The target was a bacterial integron cassette protein.

Target sequence: MKSLKNGKNISRPEITNISEHGFWILLDKKEYFLPFAKYPWFKDAKISSLIKVKLLHGHHLHWPELDVDLTIEILDNPEKYPLNYS

Starting binder sequence: MEKELLSKEKVIEISLAHIKEQYKELWEEGKLTVKQVHSPDFKRKVMDVIIKLFAENDLTLKDDHEFVKLKNKEMRKAVRKARKLEAAQ

Predicted structure:
Amino acid sequence: MKSLKNGKNISRPEITNISEHGFWILLDKKEYFLPFAKYPWFKDAKISSLIKVKLLHGHHLHWPELDVDLTIEILDNPEKYPLNYS
Amino acid sequence: MEKELLSKEKVIEISLAHIKEQYKELWEEGKLTVKQVHSPDFKRKVMDVIIKLFAENDLTLKDDHEFVKLKNKEMRKAVRKARKLEAAQ
């Protein structure tokens, strides 16, 4: 019953701060920083779309209005998944 | 005439007033310290209102970029005041 059926509880990630270099997400008592340099898809996004992030399956962040998907593993291990050198 | 959207300029004005009020409250409570200004809990309290206000008025991260410079200026003022108060202790 606690699985992925209709009406399941989805943990709610929360945008807690925005800077000129990126933004912060709070998830399960841990804050993650998402730099715009590594995730350019968020640059200039509507803030209403940014805050509508969902956590799926306990490990997948999904922004339905931006069509962006990121795994928590990527956020925990940014050195393993470089997008660019700069 | 549905919900009226505030202009970017008005949203920034309200957001800065909120920031100034939050620093004033810390000062009035005797809690204006460099550590408190930089604390994650205080920053979340401040930004929760502002993020909602920007979202409700259809603003973007580009609009927030202009605001961030003003926010950082206010934070620097608060930090300078906190340092003076701590040095007087």

Every structure and outcome described here was a computer prediction, and none came from a laboratory measurement.

## Variant 1

The replacements p.Met47Trp, p.Thr60Ser and p.Lys62Arg together had a strongly negative predicted effect. In the starting binder, Met47 of helix 3 lay against target Asn17, loop residue Thr60 against target Ala45 and Lys46, and Lys62 of helix 4 against target Asp44. The variant could not be placed reliably on the target, so its contacts offered no explanation.

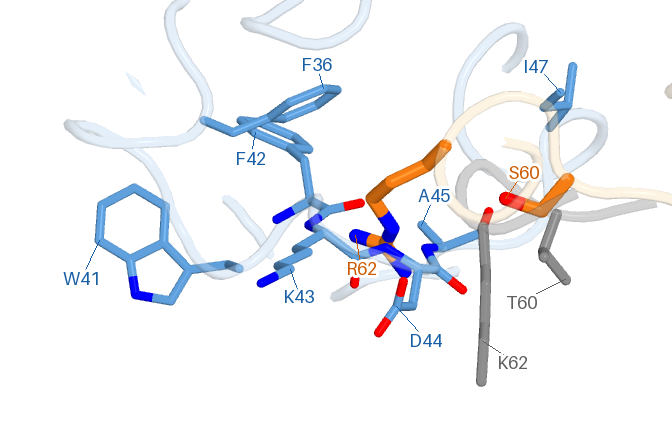
Replacements p.Lys62Arg and p.Thr60Ser are overlaid on the earlier pose near target Asp44 and Ala45, with old side chains gray, new ones orange and target residues blue. The close-ups each come from a single predicted structure, whose polar contacts are dashed; the text counts only contacts that most of the models share.

## Variant 2

With p.Arg44Asn, p.Ala55Ser and p.Leu59Val, predicted affinity fell far below that of the start. On binder helix 3, Arg44 had touched target Thr16, and Ala55 target Ile47 and Ser48. Binder Leu59, in the loop, had formed a backbone hydrogen bond with target Ile47. No dependable binding mode remained to show which replacement mattered.

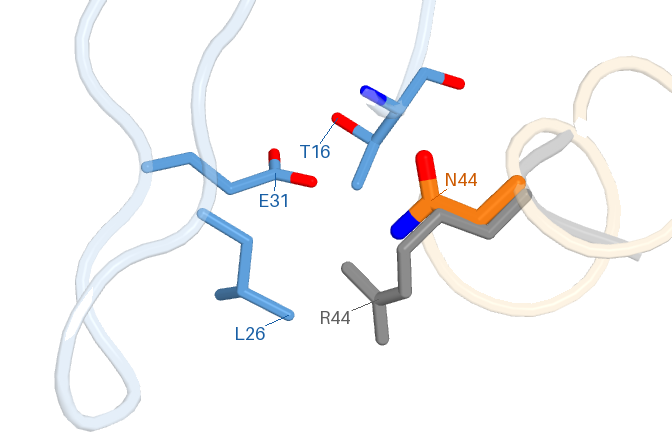
Replacement p.Arg44Asn is superimposed on the earlier pose beside target Thr16, Leu26 and Glu31.

## Variant 3

Combining p.Lys35Glu, p.Leu61Met and p.Lys62Gly was expected to give a much weaker binder. Binder Lys35, in helix 2, had no lasting target contact, whereas Leu61 of helix 4 had nestled among target Ile18, Phe36, Ile47 and Leu50. The new arrangement was uncertain. Glycine tends to destabilize helices and may have done so at binder position 62, although it was not tested alone.

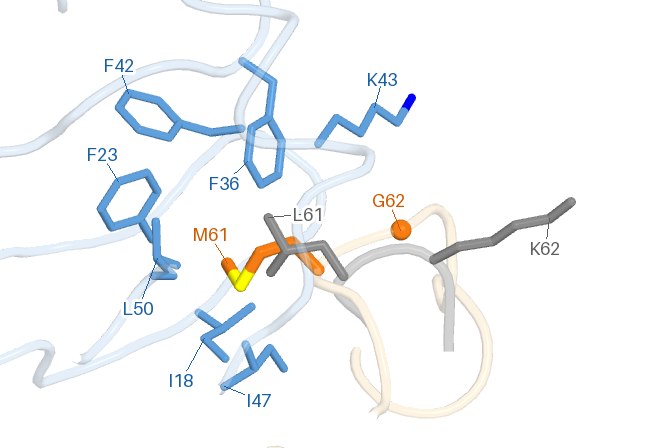
Replacements p.Leu61Met and p.Lys62Gly appear with target Ile18, Phe36, Ile47 and Leu50.

## Variant 4

The set p.Arg44Leu, p.Leu61Tyr and p.His65Asp was far inferior to the start by the score, and yielded no trustworthy complex. Binder His65, in helix 4, had rested against target Glu20, so aspartate may have introduced charge repulsion. Tyrosine may also have been too bulky or polar for the hydrophobic pocket that held binder Leu61.

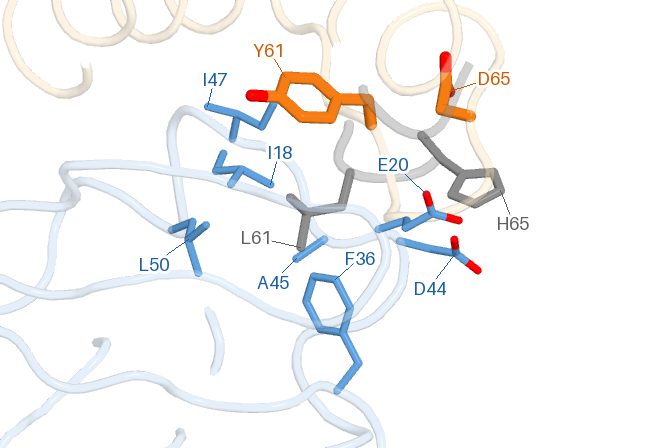
Replacements p.Leu61Tyr and p.His65Asp are laid onto the earlier pose near target Ile18, Glu20 and Phe36.

## Variant 5

After p.Met47Ile, p.Leu61Phe and p.Lys71Arg, predicted affinity fell sharply. Binder Lys71, in helix 4, had hydrogen-bonded to target Asn17 and the backbone of target Ile18. A rigid ring at binder position 61 perhaps fitted the pocket poorly, but the modelled complex was too uncertain to tell.

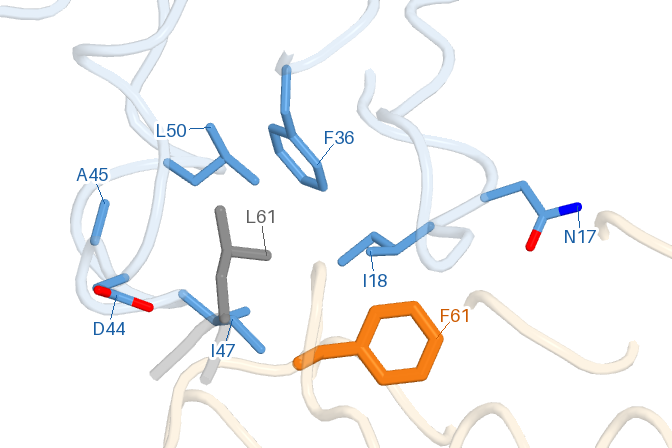
Replacement p.Leu61Phe is overlaid on the earlier pose among target Ile18, Phe36, Ile47 and Leu50.

## Variant 6

For p.Arg44Lys, p.Leu59Ala and p.Lys62Tyr, the predicted effect was strongly negative. The original binder residues had met target Thr16, Ile47 and Asp44, respectively. Tyrosine removed a positive charge beside the acidic target Asp44, a possible cost, but without a reliable placement the cause stayed unresolved.

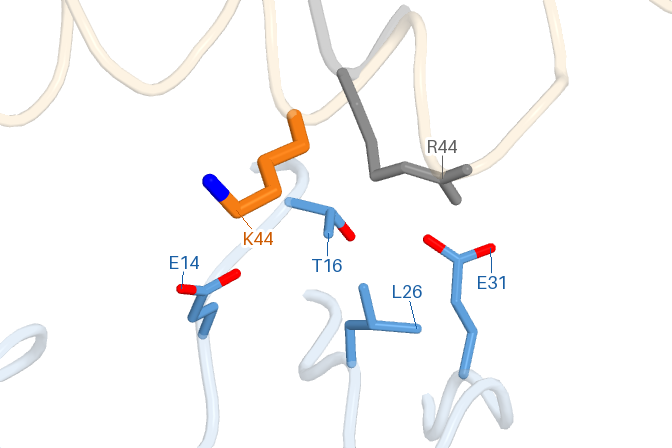
Replacement p.Arg44Lys is shown with target Glu14, Thr16, Leu26 and Glu31.

## Variant 7

The single replacement p.Lys43Ile was expected to produce a far weaker binder, leaving the start as the running best. Binder Lys43, in helix 3, had only grazed target Thr16 and Asn17, yet exchanging it for a branched hydrophobic residue left no convincing binding mode. Such marginal contacts did not explain so large a loss.

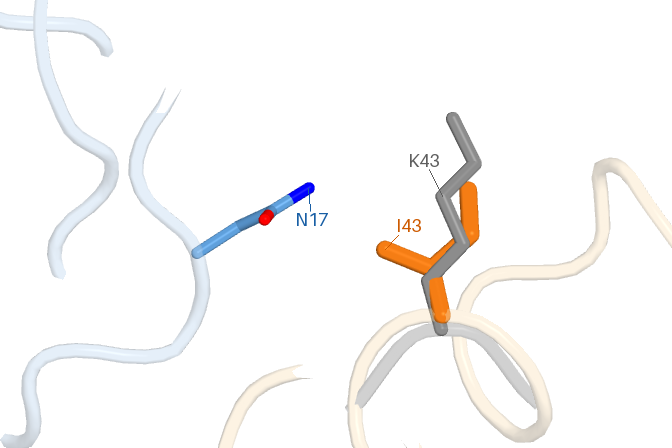
Replacement p.Lys43Ile is superimposed on the earlier pose beside target Asn17.

## Variant 8

Together, p.Ile19Leu, p.Leu61Met and p.Lys71Tyr left predicted affinity about unchanged and were not kept. Binder position 19, in helix 1, had no steady target contact before or after. Binder Met61 retained the backbone hydrogen bond to target Ala45 and newly reached target Phe23 and Lys43, while binder Arg44 gained a salt bridge to target Glu14. Binder Tyr71, however, lost the lysine's hydrogen bonds. Gains and losses may have cancelled.

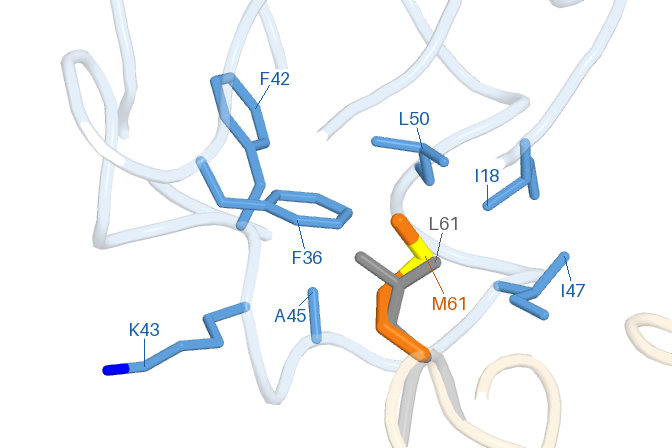
Replacement p.Leu61Met appears among target Ile18, Phe36, Phe42 and Ile47.

## Variant 9

A design carrying p.Ile51His, p.Phe54Tyr and p.Thr60Gln was markedly inferior by the score. On binder helix 3, Ile51 had covered target Ile15 and Thr16, and Phe54 had leaned on target Ile47. More polar side chains plausibly suited these largely hydrophobic contacts less well, although no reliable structure supported that inference.

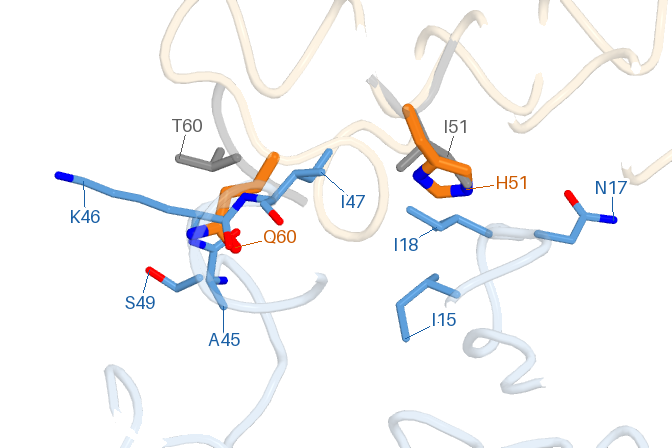
Replacements p.Ile51His and p.Thr60Gln are laid onto the earlier pose near target Ile15, Lys46 and Ile47.

## Variant 10

With p.Lys43Ile, p.Leu61Met and p.His65Leu, predicted affinity rose greatly, and this variant became the running best. Binder Ile43 settled against target Asn17. Binder Met61 kept the leucine's hydrophobic partners and added target Phe23, Phe42 and Lys43, while binder Leu65 met target Phe36 where histidine had met target Glu20. Elsewhere, binder Lys62 gained a backbone hydrogen bond with target Lys43, and binder Val68 reached target Ile18.

Flexible methionine and a leucine one helical turn away probably covered the aromatic patch more fully. No replacement could take sole credit, however. Both p.Lys43Ile and p.Leu61Met had appeared in much poorer variants, which suggested that context mattered.

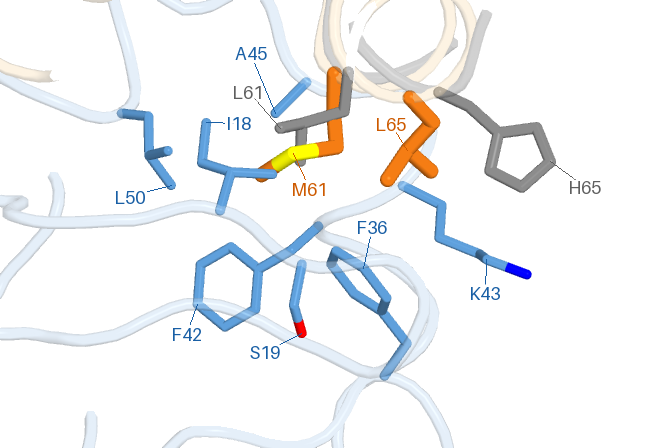
Replacements p.Leu61Met and p.His65Leu are shown with target Ile18, Phe36 and Phe42.

## Variant 11

Adding p.Met47Tyr to the new running best had a negative predicted effect, so methionine stayed. The tyrosine extended beyond target Asn17 to Thr16 and Ile18, but binder Ile51 lost its contact with target Thr16. An unfavorable approach of binder Asp48 to target Glu14 also disappeared, so the contacts did not readily explain the decline.

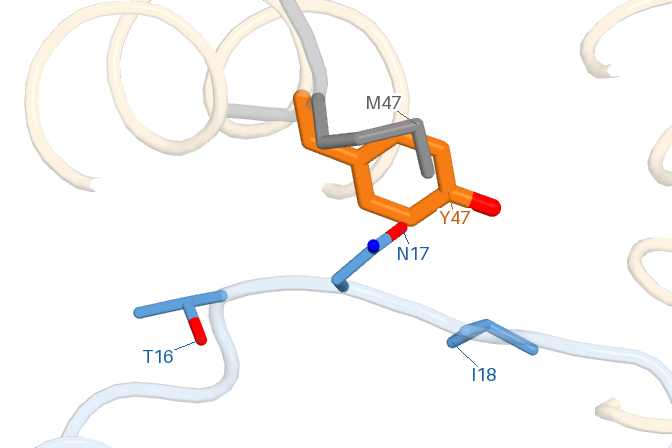
Replacement p.Met47Tyr appears beside target Thr16, Asn17 and Ile18.

## Variant 12

The p.Asp64Met variant was superior by the score and became the running best. Both side chains, on binder helix 4, lay against target Ile18, but methionine offered a nonpolar surface and probably avoided the cost of stripping water from a carboxylate. Binder Ile51 also shifted from target Thr16 to Ile18. The gain came even though binder Met61 lost target Phe23 and binder Arg44 lost a salt bridge with target Glu31.

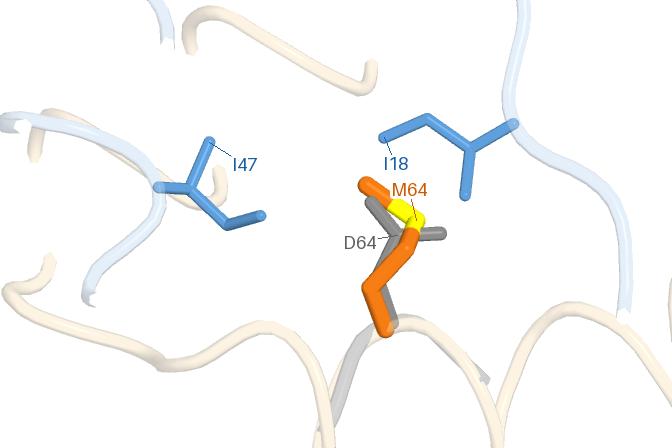
Replacement p.Asp64Met is shown with target Ile18 and Ile47.

## Variant 13

When p.Ala55Leu was introduced into that design, predicted affinity fell. The leucine touched target Ser48 and Ile51 but gave up the alanine's contact with target Ile47. Binder Phe54 and Met61 lost that same partner, despite new contacts along helix 4. The larger side chain may have propped the binder away from target Ile47, and alanine was retained.

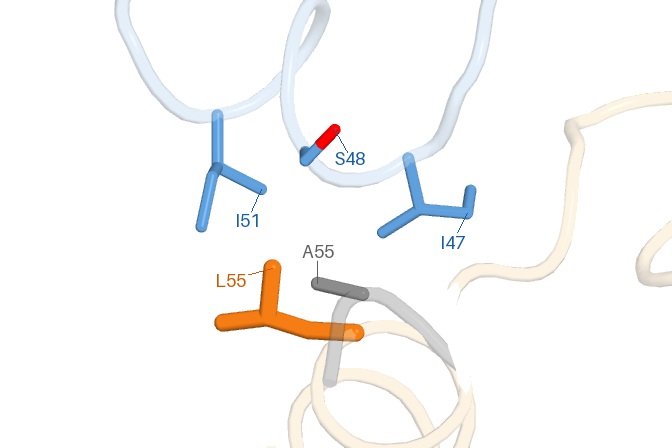
Replacement p.Ala55Leu appears beside target Ile47, Ser48 and Ile51.

## Variant 14

The combination of p.Met47Tyr, p.Leu65Lys and p.Val68Met was expected to be a much weaker binder than the running best. Binder Tyr47 still met target Asn17, and binder Met68 kept the valine's partners, target Ile18 and Ser19. Binder Lys65 reached target Glu20 but put a charged residue against target Phe36, possibly a poor exchange for leucine. The tyrosine, already unfavorable alone, may have contributed.

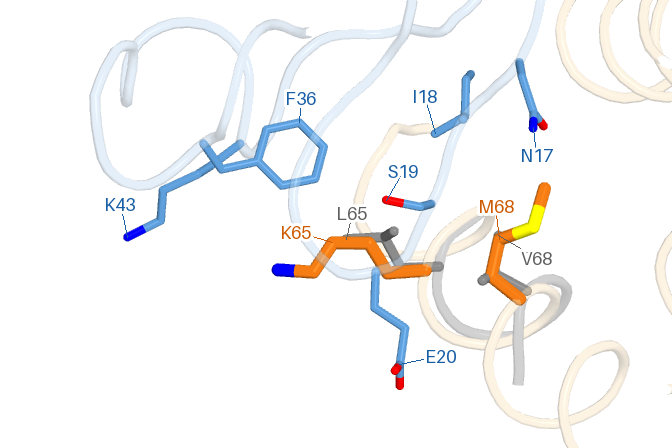
Replacements p.Leu65Lys and p.Val68Met are shown with target Ile18, Ser19, Glu20 and Phe36.

## Variant 15

For p.Gln36Ala, p.Lys62Asp and p.Lys71Tyr, the predicted effect was negative. Binder position 36, in helix 2, made no persistent contact, and Tyr71 gave up only a faint touch on target Asn17 and Ile18. Binder Lys62, however, had formed a salt bridge with target Asp44, and aspartate brought like charges together there. Repulsion was the likeliest explanation, though it was not isolated.

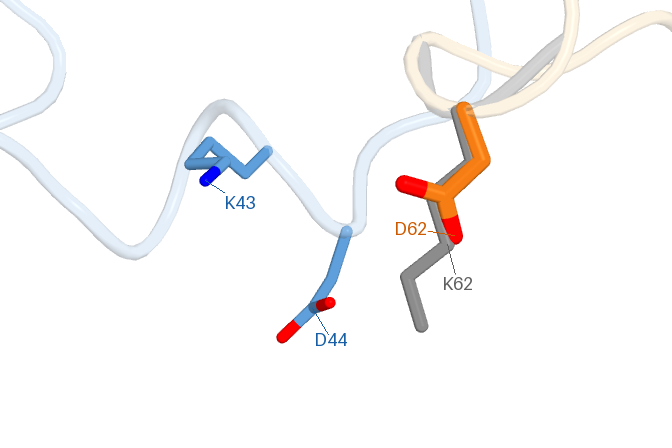
Replacement p.Lys62Asp appears near target Lys43 and Asp44.

## Variant 16

With p.Arg44Leu, p.Met47Tyr and p.Ala55Phe, the design was far inferior by the score. Binder Leu44 still touched target Thr16 but lost the arginine's salt bridge to target Glu14 and its contact with target Leu26. Binder Phe55, like leucine before it, traded target Ile47 for target Ile51. A new hydrogen bond from binder Tyr47 to the backbone of target Ile18 apparently could not compensate.

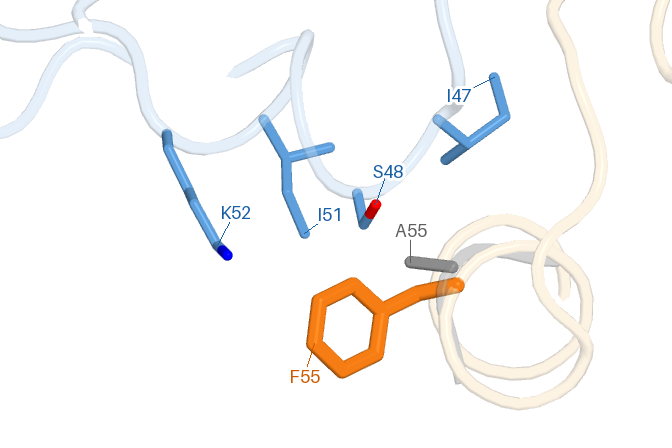
Replacement p.Ala55Phe is shown beside target Ile47, Ser48 and Ile51.

## Variant 17

On its own, p.Met61Tyr made predicted affinity fall steeply. The tyrosine reached target Phe23 and Leu50 and hydrogen-bonded to the backbone of target Gly22, but lost target Ile47. The neighboring salt bridge from binder Lys62 to target Asp44 also broke. The pocket seemed to accept a rigid ring only at the expense of nearby interactions, consistent with the earlier aromatic variants at this position.

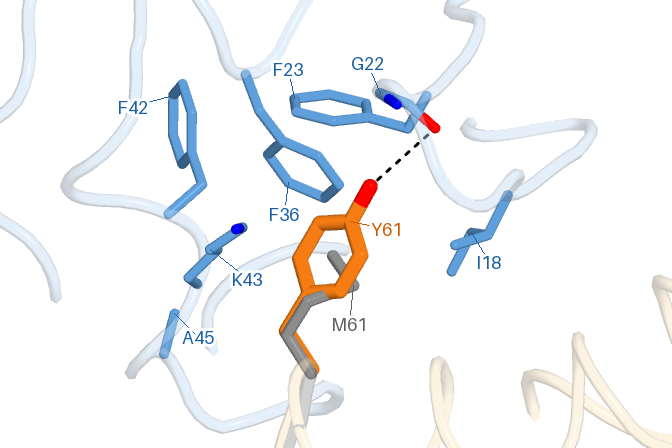
Replacement p.Met61Tyr appears among target Gly22, Phe23, Phe36 and Phe42.

## Variant 18

The predicted effect of p.Lys35Glu, p.Val37Ile and p.Thr60Asp was roughly neutral, and the running best stood. Binder positions 35 and 37, in helix 2, had no stable target contact in either form. Binder Asp60 lay against target Lys46 as threonine had, without forming a salt bridge. An added backbone hydrogen bond between binder Asp58 and target Lys46 brought no evident benefit.

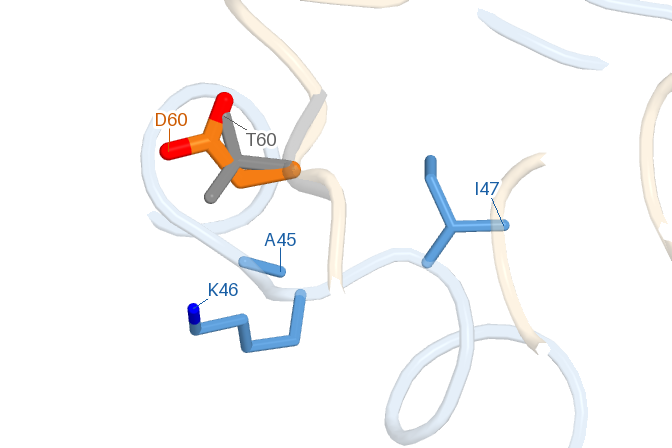
Replacement p.Thr60Asp is shown with target Ala45, Lys46 and Ile47.

## Variant 19

The p.Asp58Glu variant was about equal to the running best by the score and was not adopted. The longer side chain in the binder loop preserved the salt bridge to target Lys46, while exchanging close packing on that residue for a hydrogen bond to target Ser48. Either acidic residue appeared to serve.

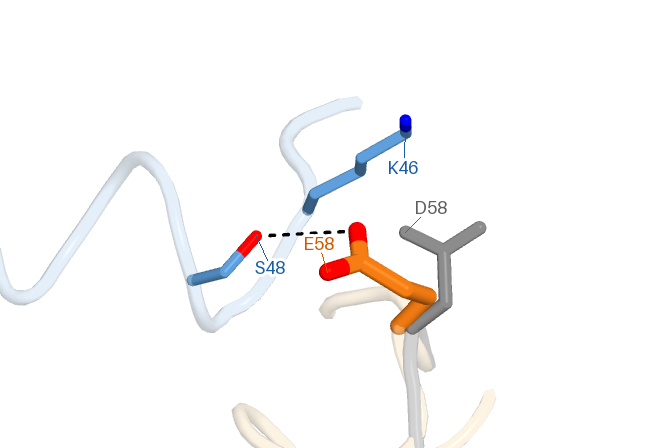
Replacement p.Asp58Glu appears beside target Lys46 and Ser48.

## What the predictions favored

The best design overall was variant 12, which carried p.Lys43Ile, p.Leu61Met, p.Asp64Met and p.His65Leu and was expected to be a much stronger binder than the start.

Final binder sequence: MEKELLSKEKVIEISLAHIKEQYKELWEEGKLTVKQVHSPDFIRKVMDVIIKLFAENDLTMKDMLEFVKLKNKEMRKAVRKARKLEAAQ

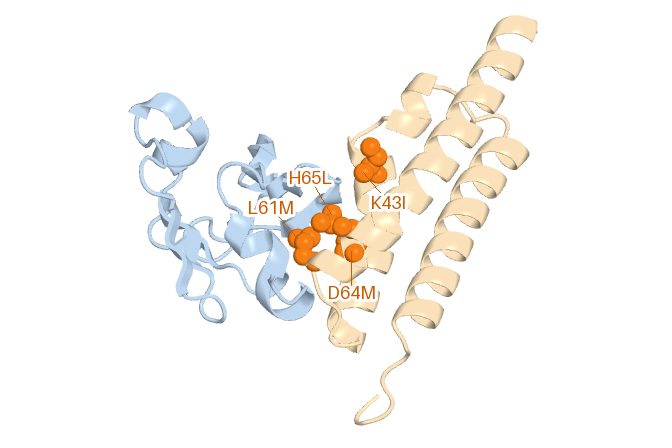
The final complex shows the target in pale blue and the binder in pale orange, with side chains that differ from the start as orange spheres.

The predictions favored a hydrophobic, nonaromatic face on binder helix 4. At its center, Met61 occupied the pocket formed by target Ile18, Phe36, Phe42 and Ile47. Binder Met64 and Val68 covered target Ile18, and binder Leu65 covered target Phe36. Only Met64 was shown to help as a single replacement. On binder helix 3, the preferred design kept a small Ala55 and hydrophobic Phe54 against target Ile47, with Ile51 and Met47 along the target strand from Ile15 to Ile18. Binder Ile43 was acceptable only in company with Met61 and Leu65.

Around this core, the favored design paired opposite charges: binder Arg44 with target Glu14, an acidic residue at binder position 58 with target Lys46, and binder Lys62 with target Asp44. Backbone hydrogen bonds joined binder Leu59 and Met61 to target Ile47 and Ala45, respectively.

Single replacements argued against tyrosine at binder positions 47 and 61 and against added bulk at 55. Combined replacements suggested, less firmly, avoiding a charge at binder position 65, an acid at 62 and the loss of arginine at 44. Larger side chains that gained new partners while giving up target Ile47 were consistently predicted to bind more weakly.